Mutations in a minibinder designed against a Mesomycoplasma transcription termination factor

The starting design was a 65-residue minibinder that lay against a largely helical surface of a Mesomycoplasma transcription termination factor, or possibly one domain of that protein. All structures and outcomes described here came from computational prediction rather than measurement.

Target sequence: MEQVKDNFKSNSNENRLTYRKMIISILYQFELENLIVNSEVVNKKFKLNQQEKETISFIEKRYTFFRASIIKFLEKKETTWRSTKPLIRAILIFGTFELLYITKEIVINEFVELTKIYTLEEKENDYKFVNAILQKVSELFETTEKKKTN

Starting binder sequence: MKIDAELALAIFNGADEREAYILKKLIEDSAESREEAREVVRGMYEMANPEQKELAREVFGEYLQ

In silico complex, binder last:
Amino acid sequence: MEQVKDNFKSNSNENRLTYRKMIISILYQFELENLIVNSEVVNKKFKLNQQEKETISFIEKRYTFFRASIIKFLEKKETTWRSTKPLIRAILIFGTFELLYITKEIVINEFVELTKIYTLEEKENDYKFVNAILQKVSELFETTEKKKTN
Amino acid sequence: MKIDAELALAIFNGADEREAYILKKLIEDSAESREEAREVVRGMYEMANPEQKELAREVFGEYLQ
């Protein structure tokens, strides 16, 4: 009964990290080429589960929105999208996507930790930059919620 | 960053109400004047499909009068 045992041992934290790493890896490949993620290309190159496919499709459709939301706050830091490292761009796009659906305290903390992992904590400025930008994007999203109710 | 009517439409296309209010803030903050913001919104509105026009009247109504 080896098959039954093999199916057991996911937990939600490890599944979420694996999922996030897959999405970031895919986005990073497109950012390296300065391309918007393309779900048709991705589905041909990767064996994605249903959640990953839906996430890629959603991000593809809303990429311009996520980028515009981020760029607003890059200008305040006197930097540009083009000068931002491709890996950091991928992390920011995916973090901005998650801010639509997940509590900001969770998203920001976990994406800062992801940045530390990818930069081996030797790139102190990278995770601080991610933290600052995602905080501002979350505030943008919260402010529009208040305007809606007024 | 400068948001013109075509970029605004690209963002607005498929947006839900929350995303539309975020777009409104982005347009307002990028525009140099209220008149520029109105031109962007009106241009976006003219290109939107009927369902999106209905949402635009709700979210951007002050610019469409």

The binder's second helix made most of the contacts. Its Ile22 sat among the target's Phe65, Leu140, Phe141 and Thr144, while its Arg18, Glu19 and Asp29 formed salt bridges with the target's Glu145, Arg62 and Lys72, respectively. Ile11 in the first helix and the loop residues Met1 and Gly14 also met the target. Each mutant was built from, and compared with, the best design so far, called the incumbent. Mutations always refer to the binder.

The first mutant, Y21R, replaced a second-helix tyrosine that rested on the target's Lys148. It was predicted to bind with about the same tightness as the starting design, which remained the incumbent. Arg21 lay against the target's Thr144 and Lys147 instead, apparently exchanging one peripheral contact for another of similar worth.

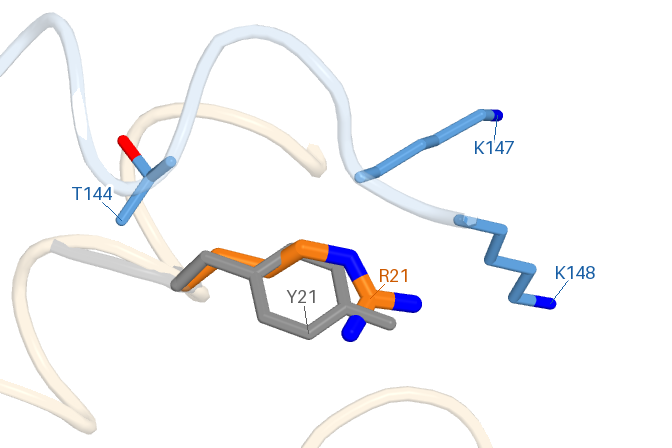
Y21R beside the target's Thr144, Lys147 and Lys148, with the old side chain in gray, the new one in orange and target residues in blue. Only one of the repeated predictions is pictured each time, with dashes for its possible hydrogen bonds; the text counts only contacts that most of the models share.

I22Y altered the isoleucine nestled among the target's Phe65, Leu140, Phe141 and Thr144. The variant showed a loss of predicted affinity and was dropped. It could not be placed reliably on the target, so its contacts were unknown, but a long, rigid ring may fit poorly in a hollow suited to a compact, branched side chain.

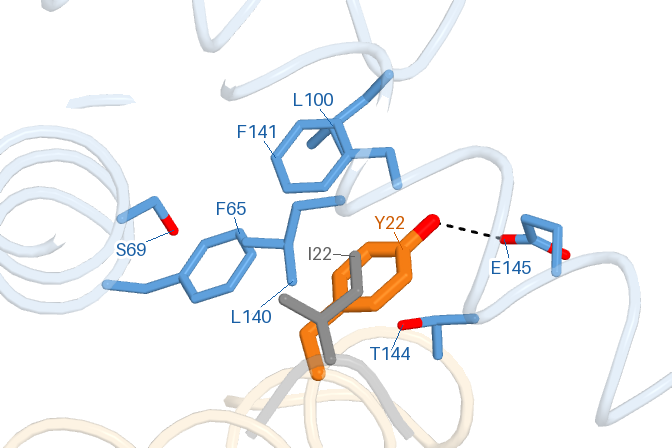
I22Y among the target's Phe65, Leu140, Phe141 and Thr144.

In R18H+E19R, two second-helix residues changed together. Arg18 had paired with the target's Glu145 and both touched Leu100 and hydrogen-bonded to its backbone, while Glu19 had paired with Arg62 and lain against Phe65. The outcome was a large decline in predicted binding, with no dependable pose. Histidine is short and mostly uncharged, and Arg19 would face another arginine, so either mutation could have been responsible.

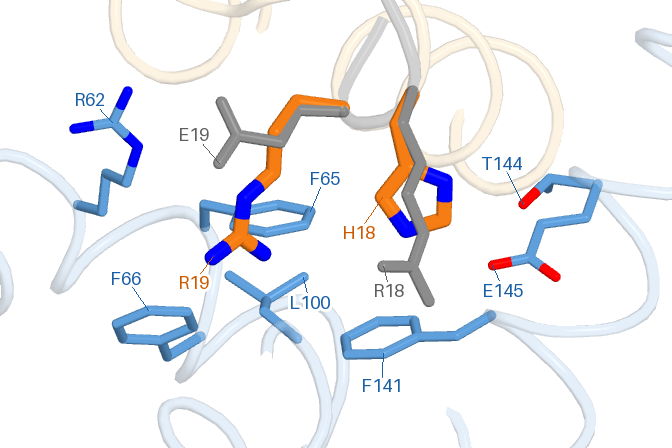
R18H+E19R laid onto the earlier design's pose, with the target's Arg62, Phe65, Leu100 and Glu145.

D29E lengthened the second-helix aspartate that formed a salt bridge with the target's Lys72. With it in place, the target was predicted to be engaged less well than by the incumbent, and the docking was uncertain. Since the charge was preserved, the extra length or flexibility may have been the difficulty.

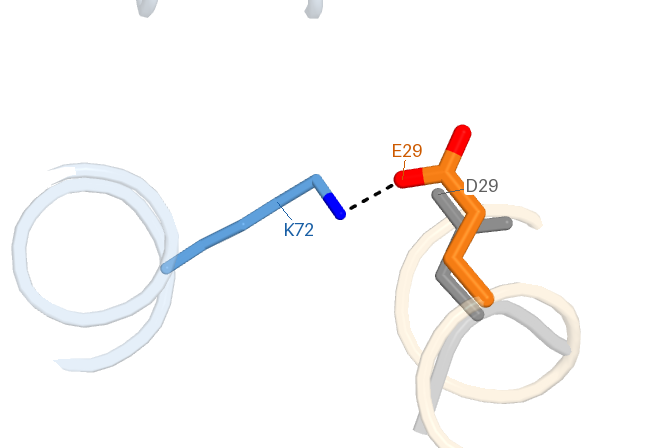
D29E beside the target's Lys72.

N13K changed a loop asparagine that only grazed the target's Lys61. Predicted binding stayed level, and the mutation was not kept. Lys13 made no lasting contact, as might be expected of a position facing mostly solvent.

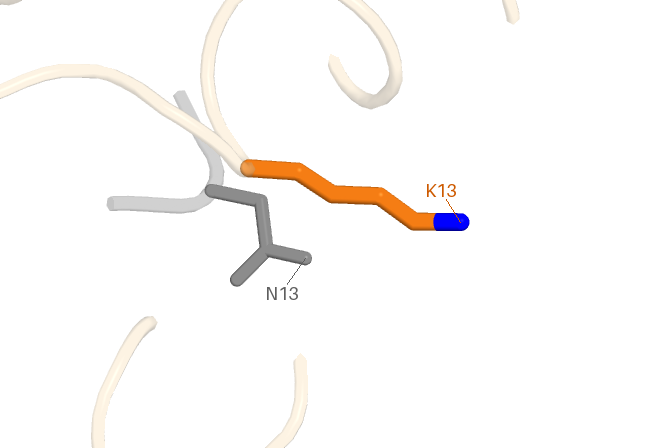
N13K, with no target residue close enough to be drawn.

E19K reversed the charge of the glutamate that touched the target's Phe65 and paired with Arg62. This sequence was predicted to bind much more loosely, and its position on the target was unresolved. Lysine would replace attraction to Arg62 with repulsion, which could also account for the earlier result with arginine here.

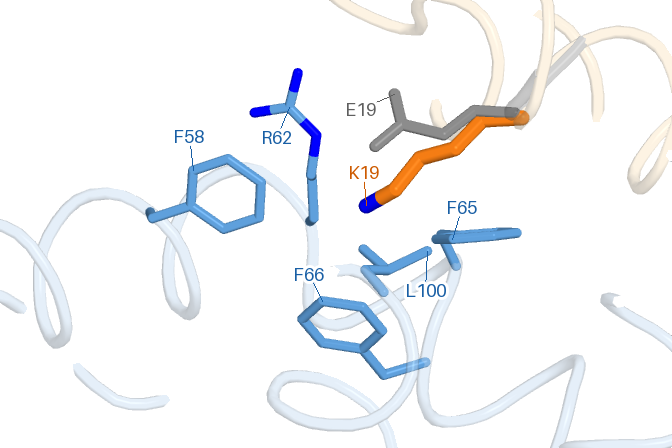
E19K laid onto the earlier design's pose, with the target's Phe58, Arg62 and Phe65.

I11L+Y21R changed the first-helix isoleucine lying on the target's Thr64 and Phe65, along with the tyrosine next to Lys148. Predicted affinity fell, and no trustworthy pose emerged. Because Y21R alone had been neutral, I11L was the likelier cause. Leucine is similarly hydrophobic but branches farther from the backbone, which may suit this surface less well.

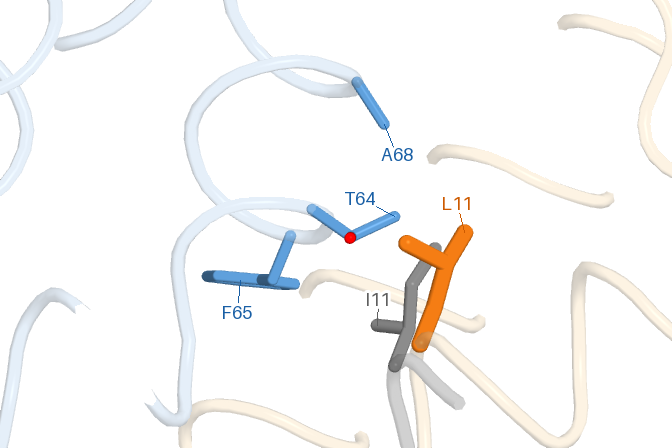
I11L with the target's Thr64, Phe65 and Ala68.

E19D+D29Y altered the acidic partners of the target's Arg62 and Lys72. The result was a steep decline in computed binding, and the complex could not be modelled with confidence. The shorter Asp19 may have struggled to reach Arg62, and Tyr29 had no charge to offer Lys72, but the two effects could not be separated.

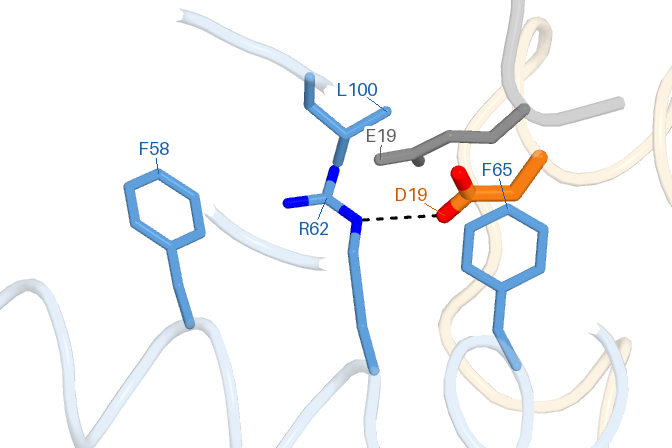
E19D with the target's Phe58, Arg62, Phe65 and Leu100.

Y21K put lysine in place of the tyrosine resting on the target's Lys148. The mutant was predicted to engage the target about as well as the starting design, which stayed the incumbent. Lys21 merely brushed the target's Thr144, again suggesting that little depended on the aromatic ring.

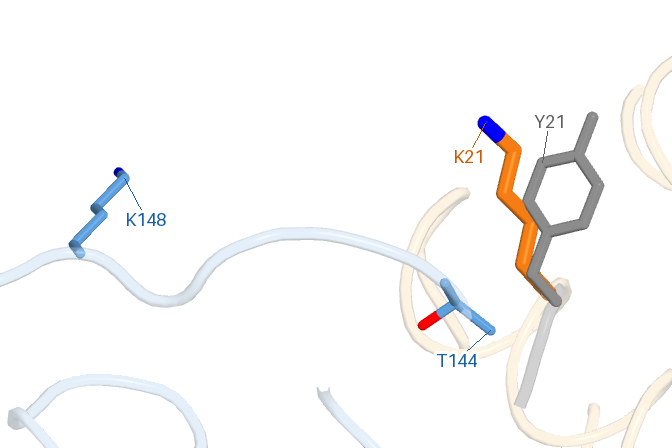
Y21K with the target's Thr144 and Lys148.

A10E+Y21R changed a first-helix alanine with no regular target contact, together with the tyrosine beside the target's Lys148. Predicted binding rose, and the double mutant became the incumbent. Glu10 lay against the target's Thr64 and hydrogen-bonded to it, whereas Arg21 scarcely reached Thr144. As Y21R alone had been neutral, the gain probably came from glutamate reaching a polar partner that alanine could not.

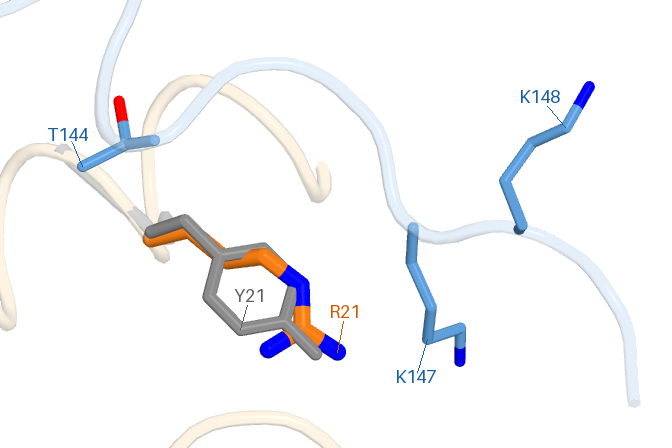
Y21R with the target's Thr144, Lys147 and Lys148.

M1F replaced the N-terminal methionine, which touched the target's Ala68 and Ile71 and made a backbone hydrogen bond to Glu75. The sequence was predicted to bind about as tightly as the incumbent and was not adopted. Phe1 kept these interactions and also leaned on Glu75, so either hydrophobic side chain seemed adequate.

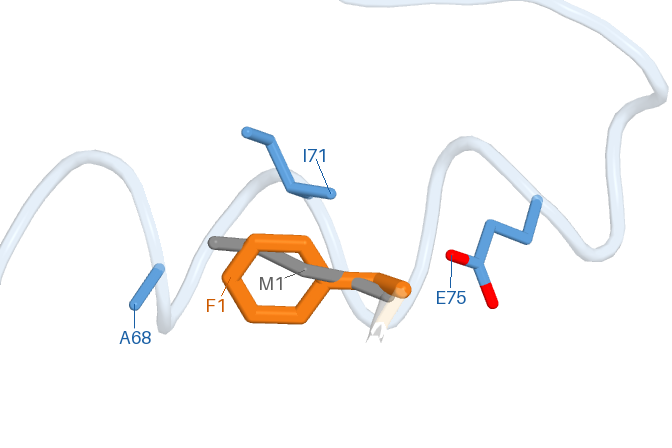
M1F with the target's Ala68, Ile71 and Glu75.

L26M changed a second-helix leucine that lay against the target's Lys72. The variant showed a large gain in predicted affinity and became the incumbent, carrying A10E and Y21R with it. Met26 settled onto the target's Phe65, Ala68 and Leu140. Its unbranched, flexible chain probably reached nonpolar surface that leucine could not cover, extending the hydrophobic patch around the binder's Ile22.

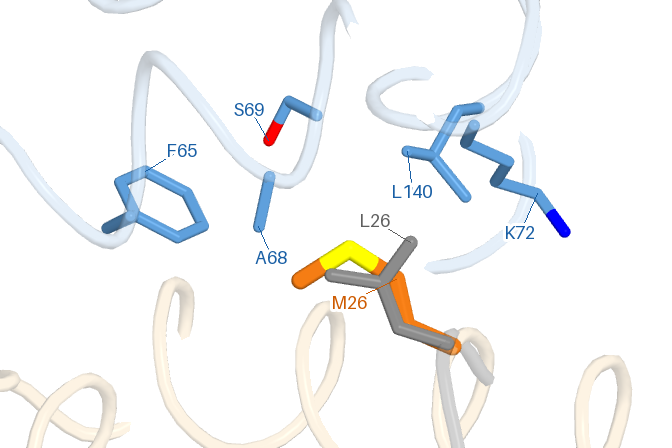
L26M among the target's Phe65, Ala68, Lys72 and Leu140.

M1H+M26L altered the methionine on the target's Ala68, Ile71 and Glu75, and the one on Phe65, Ala68 and Leu140. Predicted binding declined, and both methionines were retained. His1 kept Ile71 and the backbone bond to Glu75 but lost Ala68, while Leu26 touched Lys72 and Leu140 but left Phe65 and Ala68. Undoing L26M probably contributed, and the effect of histidine alone remained unknown.

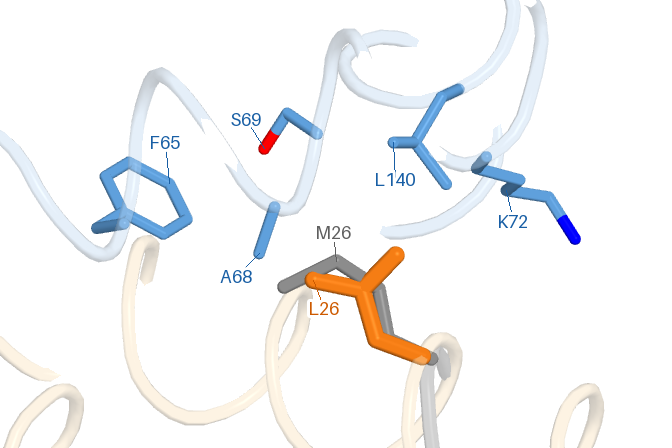
M26L among the target's Phe65, Ala68, Lys72 and Leu140.

R18T+K25Y replaced the arginine linked to the target's Leu100 and Glu145, and a second-helix lysine resting on Leu140. With both in place, the target was predicted to be held less well. Thr18 made no persistent contact, while Tyr25 touched Leu140 and Thr143. Elsewhere, the binder's Met26 no longer packed against Ala68, nor its Asp29 against Lys72. Losing the arginine's polar bonds was a plausible cause, though tyrosine could also have disturbed the fit.

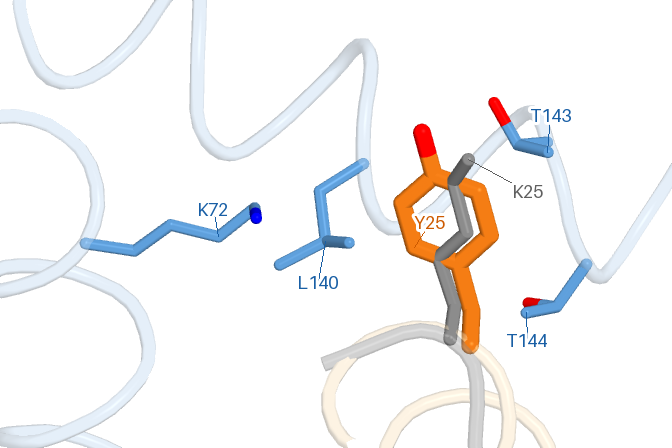
K25Y with the target's Lys72, Leu140, Thr143 and Thr144.

I22F placed phenylalanine where isoleucine had met the target's Phe65, Leu140, Phe141 and Thr144. Predicted binding dropped sharply, leaving no reliable pose. Since phenylalanine lacks tyrosine's hydroxyl, the two results together pointed to ring bulk or shape rather than polarity.

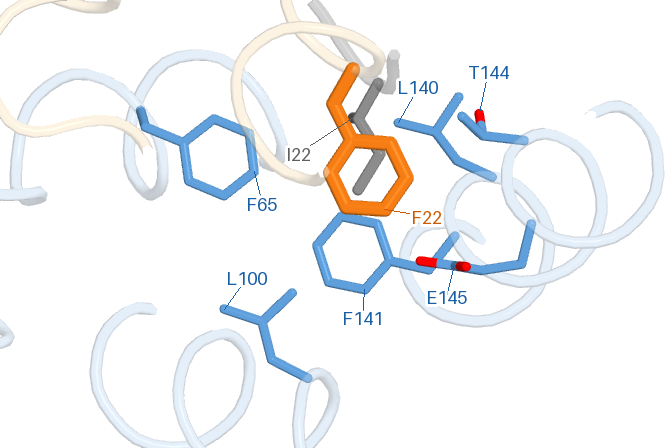
I22F among the target's Phe65, Leu140, Phe141 and Thr144.

K25E reversed the charge of the lysine lying on the target's Leu140. This sequence was predicted to bind more loosely and was discarded. Glu25 kept Leu140, touched Thr144 and formed a salt bridge with Lys147. These contacts looked favorable and did not explain the loss.

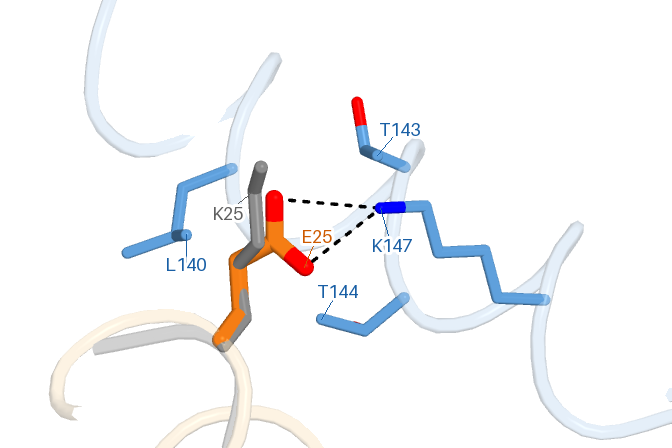
K25E with the target's Leu140, Thr144 and Lys147.

A15L enlarged an alanine in the loop before the second helix that had made no consistent contact with the target. Predicted affinity increased greatly, and the mutation joined A10E, Y21R and L26M in a new incumbent. Leu15 lay against the target's Phe65, while the binder's Arg18 stopped packing against Leu100 but kept its hydrogen bond there. Burying more of the Phe65 ring was the likely benefit.

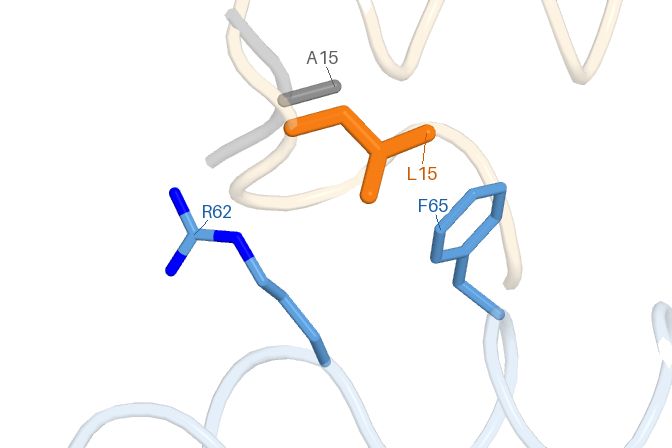
A15L with the target's Arg62 and Phe65.

R18S+I22E changed the arginine bonded to the target's Leu100 backbone and Glu145, and the isoleucine among Phe65, Leu140, Phe141 and Thr144. The computed outcome was a severe decline in binding, and the mutant had no credible placement. Serine could hardly span the distance to arginine's partners, and glutamate would put a charge in a mainly nonpolar hollow. Either might have been enough.

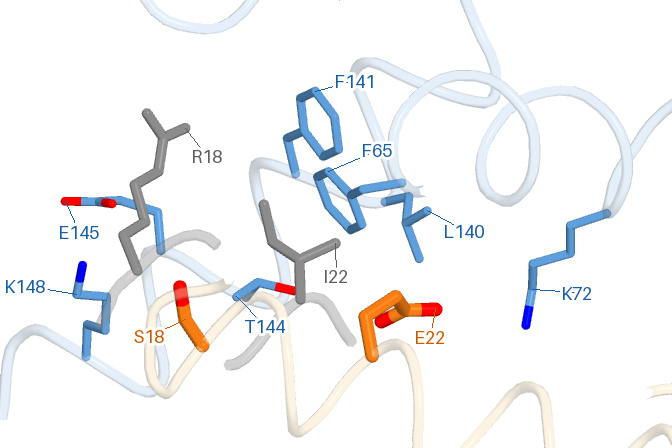
R18S+I22E with the target's Phe65, Leu140, Phe141, Thr144 and Glu145.

K25W introduced a large aromatic ring in place of the lysine on the target's Leu140. The mutant was predicted to engage the target less well than the incumbent and was not kept. Trp25 spread across the target's Lys72, Leu140, Thr144 and Lys147. As with glutamate here, the broader contact gave no clear explanation for the decline.

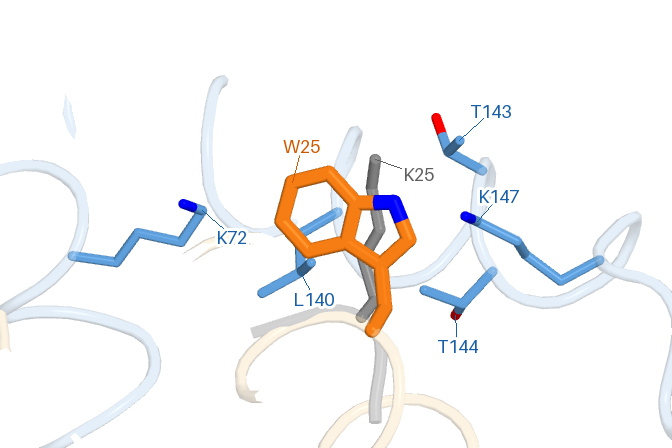
K25W with the target's Lys72, Leu140, Thr144 and Lys147.

The best design overall was A10E+A15L+Y21R+L26M. It had a confidently modelled interface and was predicted to bind far better than the starting design.

Final binder sequence: MKIDAELALEIFNGLDEREARILKKMIEDSAESREEAREVVRGMYEMANPEQKELAREVFGEYLQ

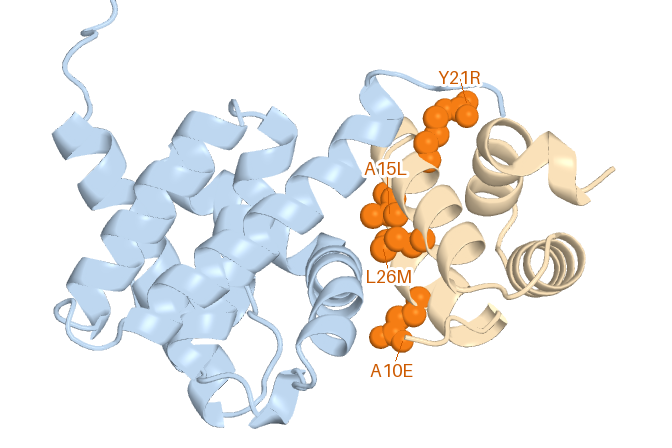
The final complex, with the target in pale blue, the binder in pale orange and side chains that differ from the start as orange spheres.

Taken together, the predictions favored a binder that surrounded the target's Phe65, and covered the neighboring Ala68, Leu140 and Phe141, with well-fitted aliphatic side chains. These were a compact isoleucine at binder position 22, isoleucine at 11, leucine at 15 and a flexible methionine at 26. Around this center they favored Glu19 facing the target's Arg62, Asp29 facing Lys72 and Glu10 reaching Thr64. Arg18 also appeared worth keeping for its bonds to the target's Glu145 and Leu100 backbone, although it was never mutated alone.

Binder positions 13 and 21 tolerated the basic residues tried, and position 1 accepted methionine or phenylalanine. The predictions disfavored aromatic rings at 22, positive charge at 19, a longer acid at 29 and probably leucine at 11. At position 25 they preferred lysine to glutamate or tryptophan, even though both replacements touched more of the target.